The starting design was a nanobody set against the helices of a bacterial MerR family transcriptional regulator. The structures and binding effects described here came from model predictions, so experiments might show something different.

Target sequence: MPYNNFSTEKEDQYAQEAKERWGNTEAYKQSQERYGKLTKAEKEEMKVDADIWMKHVASQMLHGATSAIMQELIAQHYNSLRAFYEPNLEMYRGLAEMYVADTRFKAYYEKYAVGLAQVMHDAMLHYVDTRTAKK

Starting nanobody: QVQLQESGGGLVQAGGSLRLSCAASGSTISDYVMGWYRQAPGKLRELVAAILSDGLAIYADSVKGRFTISRDNAKNTVYLQMNSLKAEDTAVYYCNAKPTSEYTYERYWGQGTQVTVSS

Predicted complex (target, then binder):
């Protein structure tokens, strides 16, 4: 299911902060192009997909960040970024760290389950670590 | 490519029941998030219910307790049992499939089946 953090910030305070901080990056340019082409209905569908995915990961979080099911869900999350930009592991690590460091992102995830931001962080780092250690 | 065909819609009195079916072909649905959406005239299409590959079911608040989504992977079919129907449930109902292992805007939709709830 698509992860829609960038899509939900298109016209609010987060969108302006993103432009100011990352406006020259290729990911930001891709996100503006890809998200900008979406209809209102498509944007709403992405929000629904993200909500479904968040409920799914919350339901499985007690299996632990490195469990097979959590890593499968994280692979789904990583691939969902392609709706906005072409991701890489360095960027994904940075995103994971932002989830626990930025109280606004943390609060968003915590509304689905207590501790979800930390579980996401740990699971995303594991995803990155297992893919950088061999290659 | 997944092809989806809805059936089971129709006219029903308020308080009545209907069961919608969504037959899938072209691929197995076991690896998909399957869903029912509905669209009333002048409104955006909205989620009614979704069922994940592990069986977790998710419902819109407006239908919780009245509607039940289920899947039969052997028949490659998804169902929506709609009980205690209300006039506001009147809409075209669409079946939807989204791959769980692929993260594109790849979404498959049926053609829709009309549900009309009369008083």
């Amino acid at each position: 299911m698509p992860y829609n953090n960038f899509s939900t910030e298109k016209e609010d305070q987060y969108a302006q902060e993103a432009k100011e901080r990352w406006g020259n990056t290729e990911a930001y340019k891709q996100s503006q192009e890809r998200y900008g082409k979406l209809t209102k209905a498509e944007k709403e569908e992405m929000k629904v997909d993200a909500d479904i995915w968040m409920k799914h990961v919350a339901s499985q979080m007690l299996h632990g960040a490195t469990s097979a099911i959590m890593q499968e869900l994280i692979a789904q999350h990583y691939n969902s970024l392609r709706a906005f930009y072409e991701p890489n592991l360095e960027m994904y690590r940075g995103l994971a760290e932002m989830y626990v460091a930025d109280t606004r992102f943390k609060a968003y995830y915590e509304k689905y389950a207590v501790g979800l931001a930390q579980v996401m962080h740990d699971a995303m780092l594991h995803y990155v670590d297992t893919r950088t250690a061999k290659k | 490519q997944v092809q989806l065909q809805e059936s089971g819609g129709g006219l029903v009195q308020a308080g009545g029941s209907l069961r919608l079916s969504c037959a899938a072909s072209g691929s197995t649905i076991s690896d998909y998030v399957m869903g029912w959406y509905r669209q009333a005239p002048g409104k955006l299409r909205e989620l009614v219910a979704a069922i994940l590959s592990d069986g977790l079911a998710i419902y819109a608040d407006s239908v919780k307790g009245r509607f039940t989504i289920s899947r039969d992977n052997a028949k490659n079919t998804v169902y929506l049992q709609m009980n205690s129907l209300k006039a506001e449930d009147t809409a075209v109902y669409y079946c939807n499939a989204k791959p769980t292992s692929e993260y594109t805007y790849e979404r498959y939709w049926g053609q829709g089946t009309q549900v009309t709830v009369s008083s």

With each chain numbered sequentially rather than by an antibody scheme, the binder's Leu47, Leu52, Leu56 and Ile58 covered a target patch formed by Val48, Ile52, Lys55 and His56. Binder Asp54 hydrogen-bonded to that histidine. In the CDR3 loop, Lys98 and Arg107 formed salt bridges with target Asp49, Tyr103 lay against target Gln76, Asn79 and Ser80, and Tyr105 rested on target Leu38 and Met46. Each variant was compared with the baseline, the best design up to that point.

## Variant 1: P99L+T100I

In CDR3, Pro99 had no steady target contact, and Thr100 only grazed target Gln76. Predicted binding was far stronger, and this variant became the baseline.

Ile100 packed against Gln76 and made a backbone hydrogen bond to it, while Leu99 found no lasting partner. The nanobody also shifted, bringing its Leu44 onto target Ala41 and Glu44. Removing proline's backbone constraint and adding a nonpolar side chain may together have let the loop settle better.

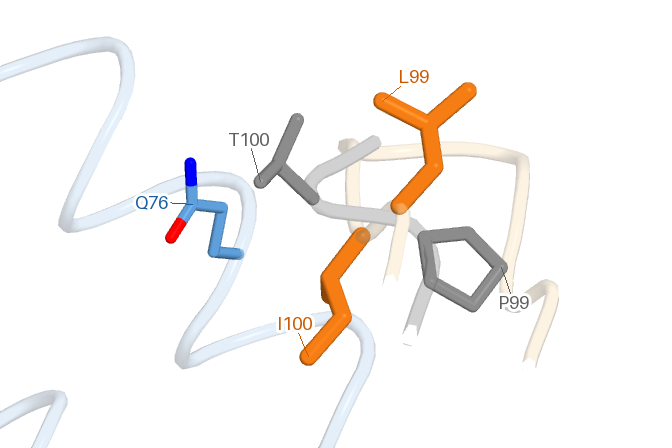
P99L and T100I are shown near target Gln76, with old side chains gray, new ones orange and target residues blue. Each close-up shows one of several predicted models, with close polar atoms joined by dashes; a bond that most other predictions lack is treated as absent in the text.

## Variant 2: L56Y+Y103N

Binder Leu56 now only brushed target Lys55, His56 and Ser59, as Tyr103 did target Asn79. The pair was expected to hurt binding. Tyr56 leaned on Ser59, and Asn103 made only faint contacts, leaving no clear explanation.

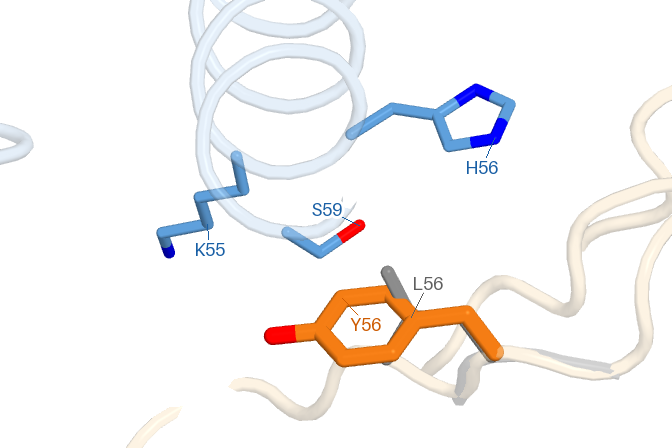
L56Y is shown with target Lys55, His56 and Ser59.

## Variant 3: I100E+S101T

Ile100 sat against target Gln76, and Ser101 made a backbone hydrogen bond to target Asn79. Predicted binding was essentially unchanged, so the baseline stayed.

Glu100 hydrogen-bonded to target Asn79 and the Ser80 backbone, and Thr101 kept serine's bond. The gains may have been offset by a lost salt bridge between binder Lys98 and target Glu45.

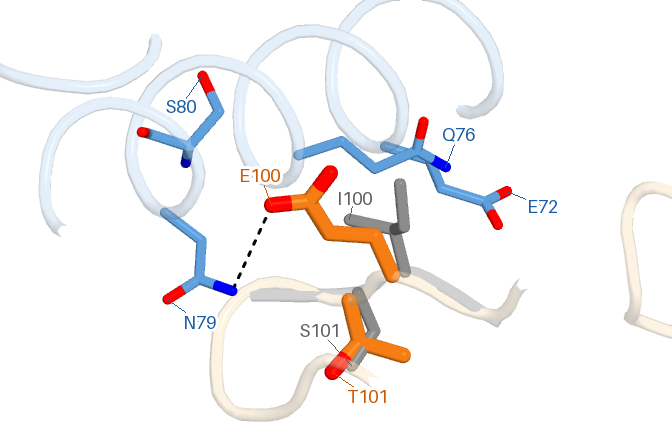
I100E and S101T appear beside target Gln76, Asn79 and Ser80.

## Variant 4: E102D+Y105F

Binder Glu102 engaged four target residues, through packing with Ala75, a hydrogen bond to Tyr127, a backbone hydrogen bond to Arg82 and a salt bridge with Arg131. Tyr105 hydrogen-bonded to target Asp49. These swaps were predicted to destabilize the complex.

Asp102 lost the Tyr127 and Arg131 links, and Phe105 lacked the hydroxyl for Asp49. Aspartate keeps glutamate's charge but, one carbon shorter, probably could not reach as far.

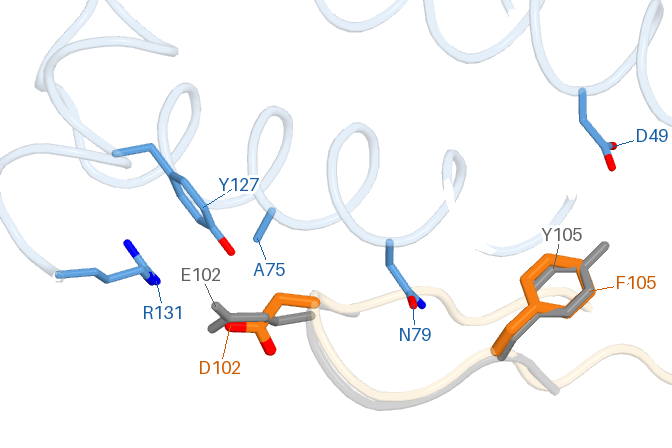
E102D and Y105F are drawn with target Asp49, Tyr127 and Arg131.

## Variant 5: D54S+Y103S

In CDR2, Asp54 hydrogen-bonded to target His56 and Gln60, while Tyr103 in CDR3 skimmed target Asn79. With two serines, predicted binding was weaker. Ser103 kept the light touch, but Ser54 lost both bonds, a plausible cost of its shorter, uncharged side chain.

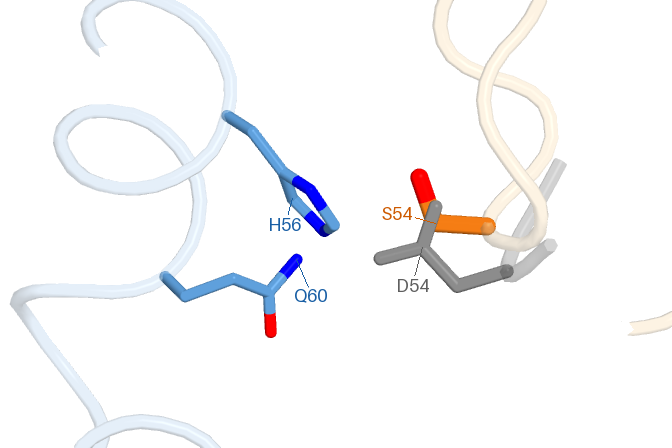
D54S is shown with target His56 and Gln60.

## Variant 6: E102Y+T104I

Glu102 linked to target Tyr127 and Arg131, and Thr104 made a backbone hydrogen bond to target Asn79. The combination was expected to hurt badly.

Ile104 preserved the backbone bond. Tyr102 packed against target Ala75, Tyr78 and Tyr127, but the ring apparently could not replace glutamate's hydrogen bond and charge pairing.

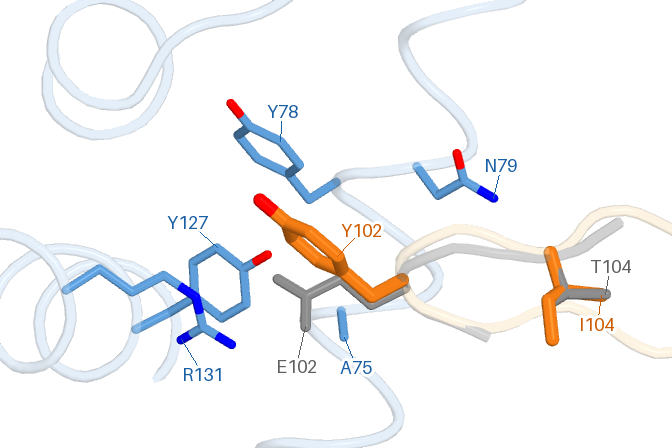
E102Y and T104I appear among target Tyr78, Asn79, Tyr127 and Arg131.

## Variant 7: L56W+E102F

Leu56 lay loosely by target His56, while Glu102 paired with target Arg131. Predicted binding came out far weaker. Trp56 rested on target Ser59, Phe102 made only glancing contacts, and binder Leu44 left target Lys40 and Ala41. Losing glutamate's polar links was again a likely contributor.

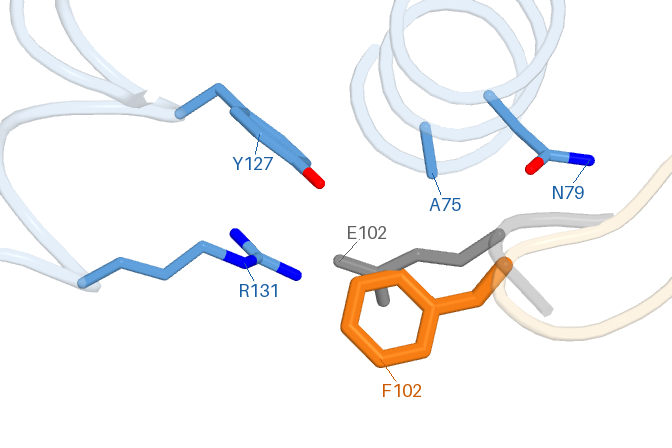
E102F is drawn with target Ala75, Asn79, Tyr127 and Arg131.

## Variant 8: S101T+Y105N

Ser101 had its backbone bond to target Asn79, and Tyr105 its hydrogen bond to target Asp49. Together the swaps were predicted to stabilize the complex, and both joined the baseline.

Thr101 kept the bond, while Asn105 merely brushed Asn79. Elsewhere, binder Ile100 gained packing with target Ser80, and binder Trp109 with target Glu45. Those gains may have outweighed the losses, which included Lys98's salt bridge to Glu45 and Glu102's backbone bond to target Arg82. Neither swap could be credited alone.

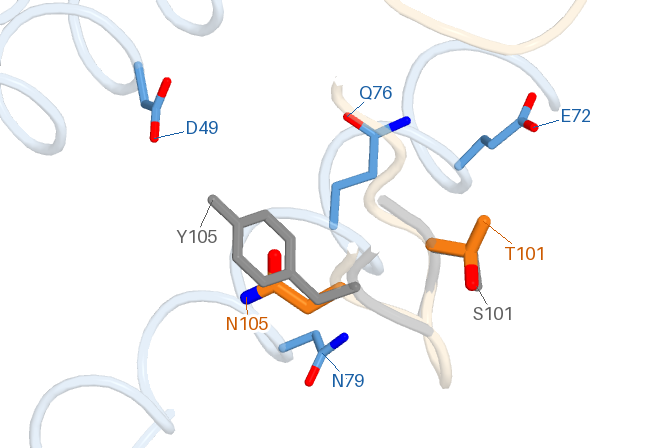
S101T and Y105N are shown with target Asp49, Gln76 and Asn79.

## Variant 9: L56E+I100S

In the new baseline, Leu56 packed against target His56, and Ile100 against target Gln76 and Ser80. Predicted binding weakened.

Glu56 hydrogen-bonded to target Ser59 instead, and Ser100 held Gln76 but not Ser80. Binder Trp109 also left target Glu45, so reduced packing was a plausible cause.

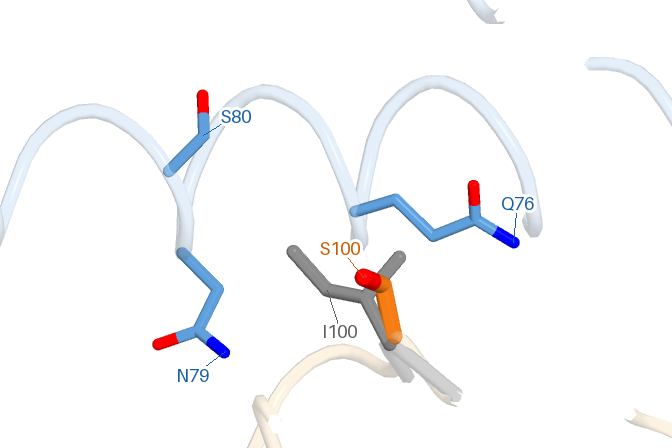
I100S appears beside target Gln76, Asn79 and Ser80.

## Variant 10: L56Y+I100Y

Tyrosines replaced the same two residues, which rested on target His56, Gln76 and Ser80. This was expected to hurt.

Tyr100 added contacts, including a hydrogen bond to the Ser80 backbone. However, Tyr56 traded His56 for target Ser59, and binder Trp109 lost its packing, which may have mattered more.

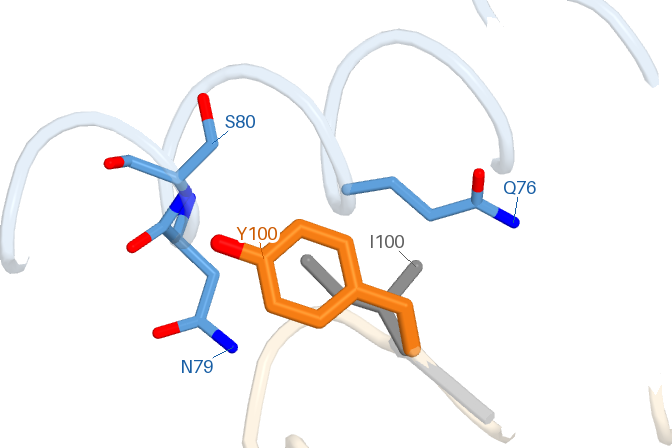
I100Y is drawn with target Gln76, Asn79 and Ser80.

## Variant 11: E102L+R107K

Glu102 held target Tyr127 and Arg131, while Arg107 formed salt bridges with target Glu45 and Asp49. The swaps were predicted to destabilize the complex.

The nanobody shifted, placing Leu102 against target Trp53, Gln76, His77 and Ser80 and breaking two backbone bonds to target Asn79. Lys107 paired only with Glu45, perhaps because its compact tip spans two acids less easily than arginine's.

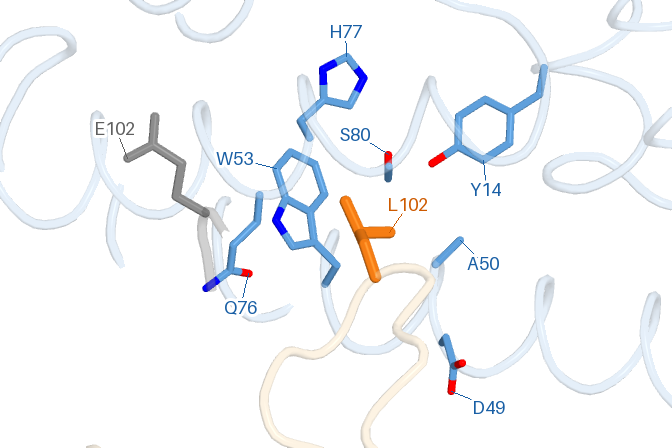
E102L is shown near target Trp53, Gln76 and His77, with the old binder laid onto the new pose.

## Variant 12: I58D+I100W

Ile58 covered target Ile52 and Lys55, and Ile100 met target Gln76 and Ser80. Weaker predicted binding followed.

Trp100 packed widely, reaching target Asp49 and Trp53. Asp58 gained a salt bridge with Lys55, but gave up Ile52 and sat near target Asp51. Repulsion between those acids and lost nonpolar contact may have outweighed the gains.

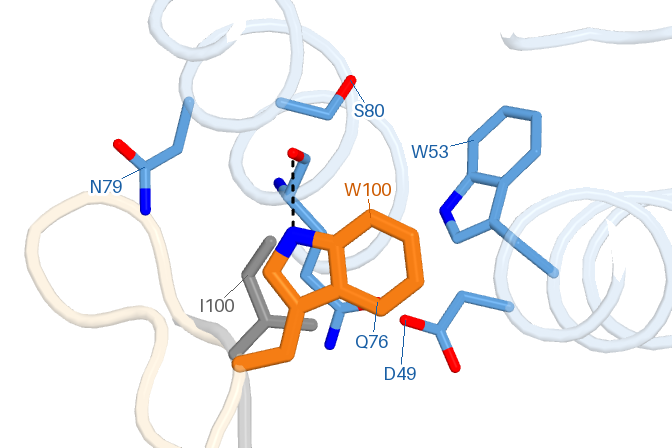
I100W appears among target Asp49, Trp53, Gln76 and Ser80.

## Variant 13: L56E+T101I

Leu56 lay on target His56, and Thr101 made the backbone bond to target Asn79. This pair was predicted to destabilize the complex severely.

Glu56 again bonded to target Ser59, and Ile101 kept the backbone bond. Binder Ile100, Glu102 and Trp109 each lost a packing contact, suggesting a wider loosening, though the size of the drop was hard to explain.

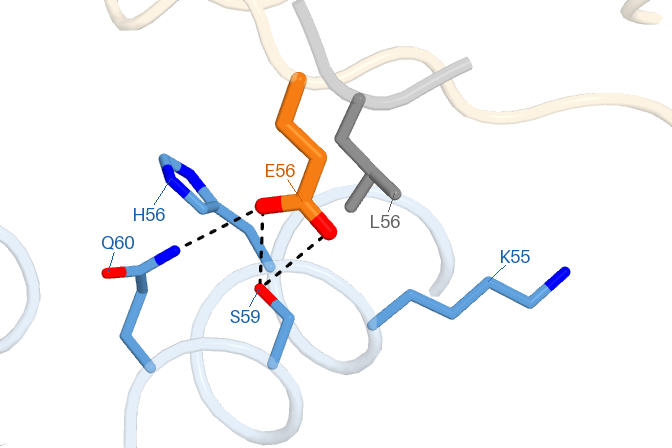
L56E is shown with target Lys55, His56, Ser59 and Gln60.

## Variant 14: T101F+E102S

Thr101 and Glu102 tied CDR3 to target Asn79, Tyr127 and Arg131. Replacing both was expected to hurt.

In a shifted pose, Phe101 lay on a patch around target Trp53, Ile100 moved to target Asp49 and Ile52, and Ser102 had no steady partner. The new packing apparently did not repay the lost polar links.

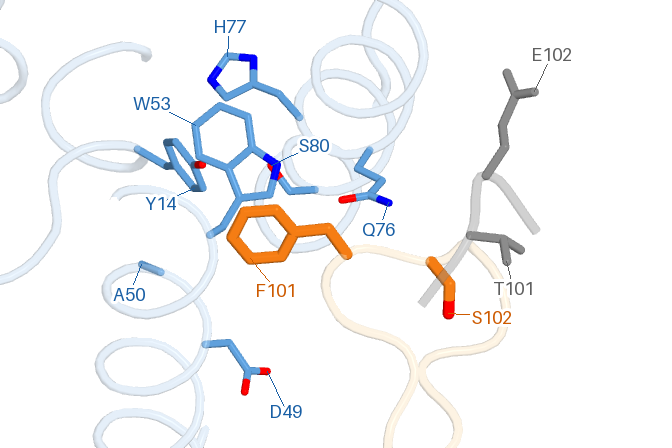
T101F and E102S appear near target Asp49, Trp53 and Gln76, with the old binder overlaid on the new pose.

## Variant 15: E102D+N105S

Glu102 reached target Ala75, Tyr127 and Arg131, whereas Asn105 hardly met target Asn79. Predicted binding was much weaker.

Asp102 retained only Ala75, Ser105 had no stable contact, and binder Arg107 lost its bridge to target Glu45. As in variant 4, the shorter acid probably lacked the reach.

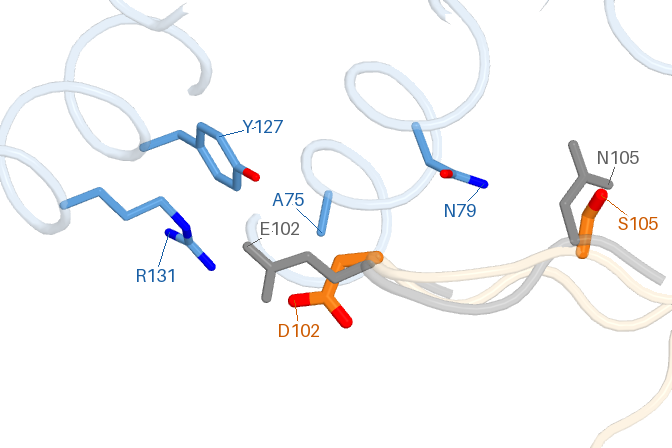
E102D and N105S are drawn with target Ala75, Asn79, Tyr127 and Arg131.

## Variant 16: V33P+L56N

Val33 in CDR1 grazed target Ile52, and Leu56 packed against target His56. These swaps were expected to hurt, leaving the baseline in place.

Pro33 kept the light contact, but Asn56 only brushed target Ser59, and binder Asp54 lost its hydrogen bond to His56. A looser hold on that histidine may have been responsible.

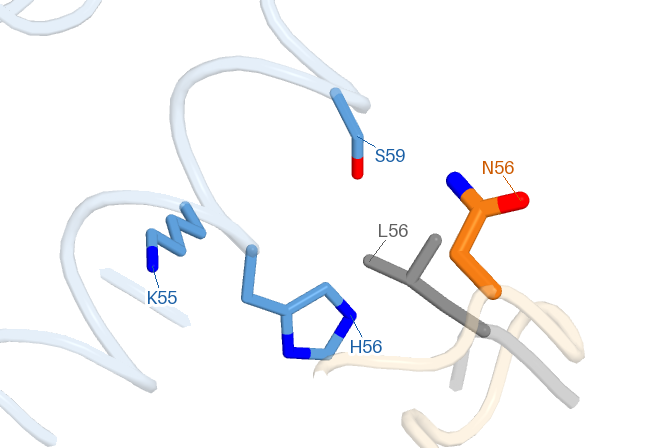
L56N is shown beside target Lys55, His56 and Ser59.

## What the predictions favored

The best design was variant 8, carrying P99L+T100I+S101T+Y105N, with far stronger predicted binding than the start.

Final nanobody: QVQLQESGGGLVQAGGSLRLSCAASGSTISDYVMGWYRQAPGKLRELVAAILSDGLAIYADSVKGRFTISRDNAKNTVYLQMNSLKAEDTAVYYCNAKLITEYTNERYWGQGTQVTVSS

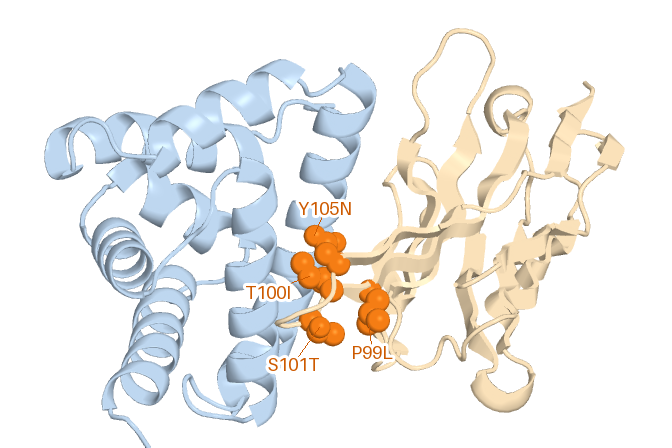
The whole final complex shows the target in pale blue, the binder in pale orange and the changed side chains as orange spheres.

The predictions favored nonpolar side chains at binder positions 47, 52, 56 and 58 over the target's Val48-to-His56 patch, with binder Asp54 hydrogen-bonding to His56. Framework residues Tyr37, Leu44 and Trp109 added packing. In CDR3, they favored Ile100 against target Gln76 and Ser80 (though glutamate was tolerated alongside S101T), backbone bonds from positions 101 and 104 to target Asn79, Glu102 reaching target Tyr127 and Arg131, and Arg107 spanning target Glu45 and Asp49.

Because swaps came in pairs, lessons about single positions remained inferences. The clearest things to avoid were shortening or neutralizing binder Glu102 and making Leu56 polar or aromatic, since every variant that did either had weaker predicted binding.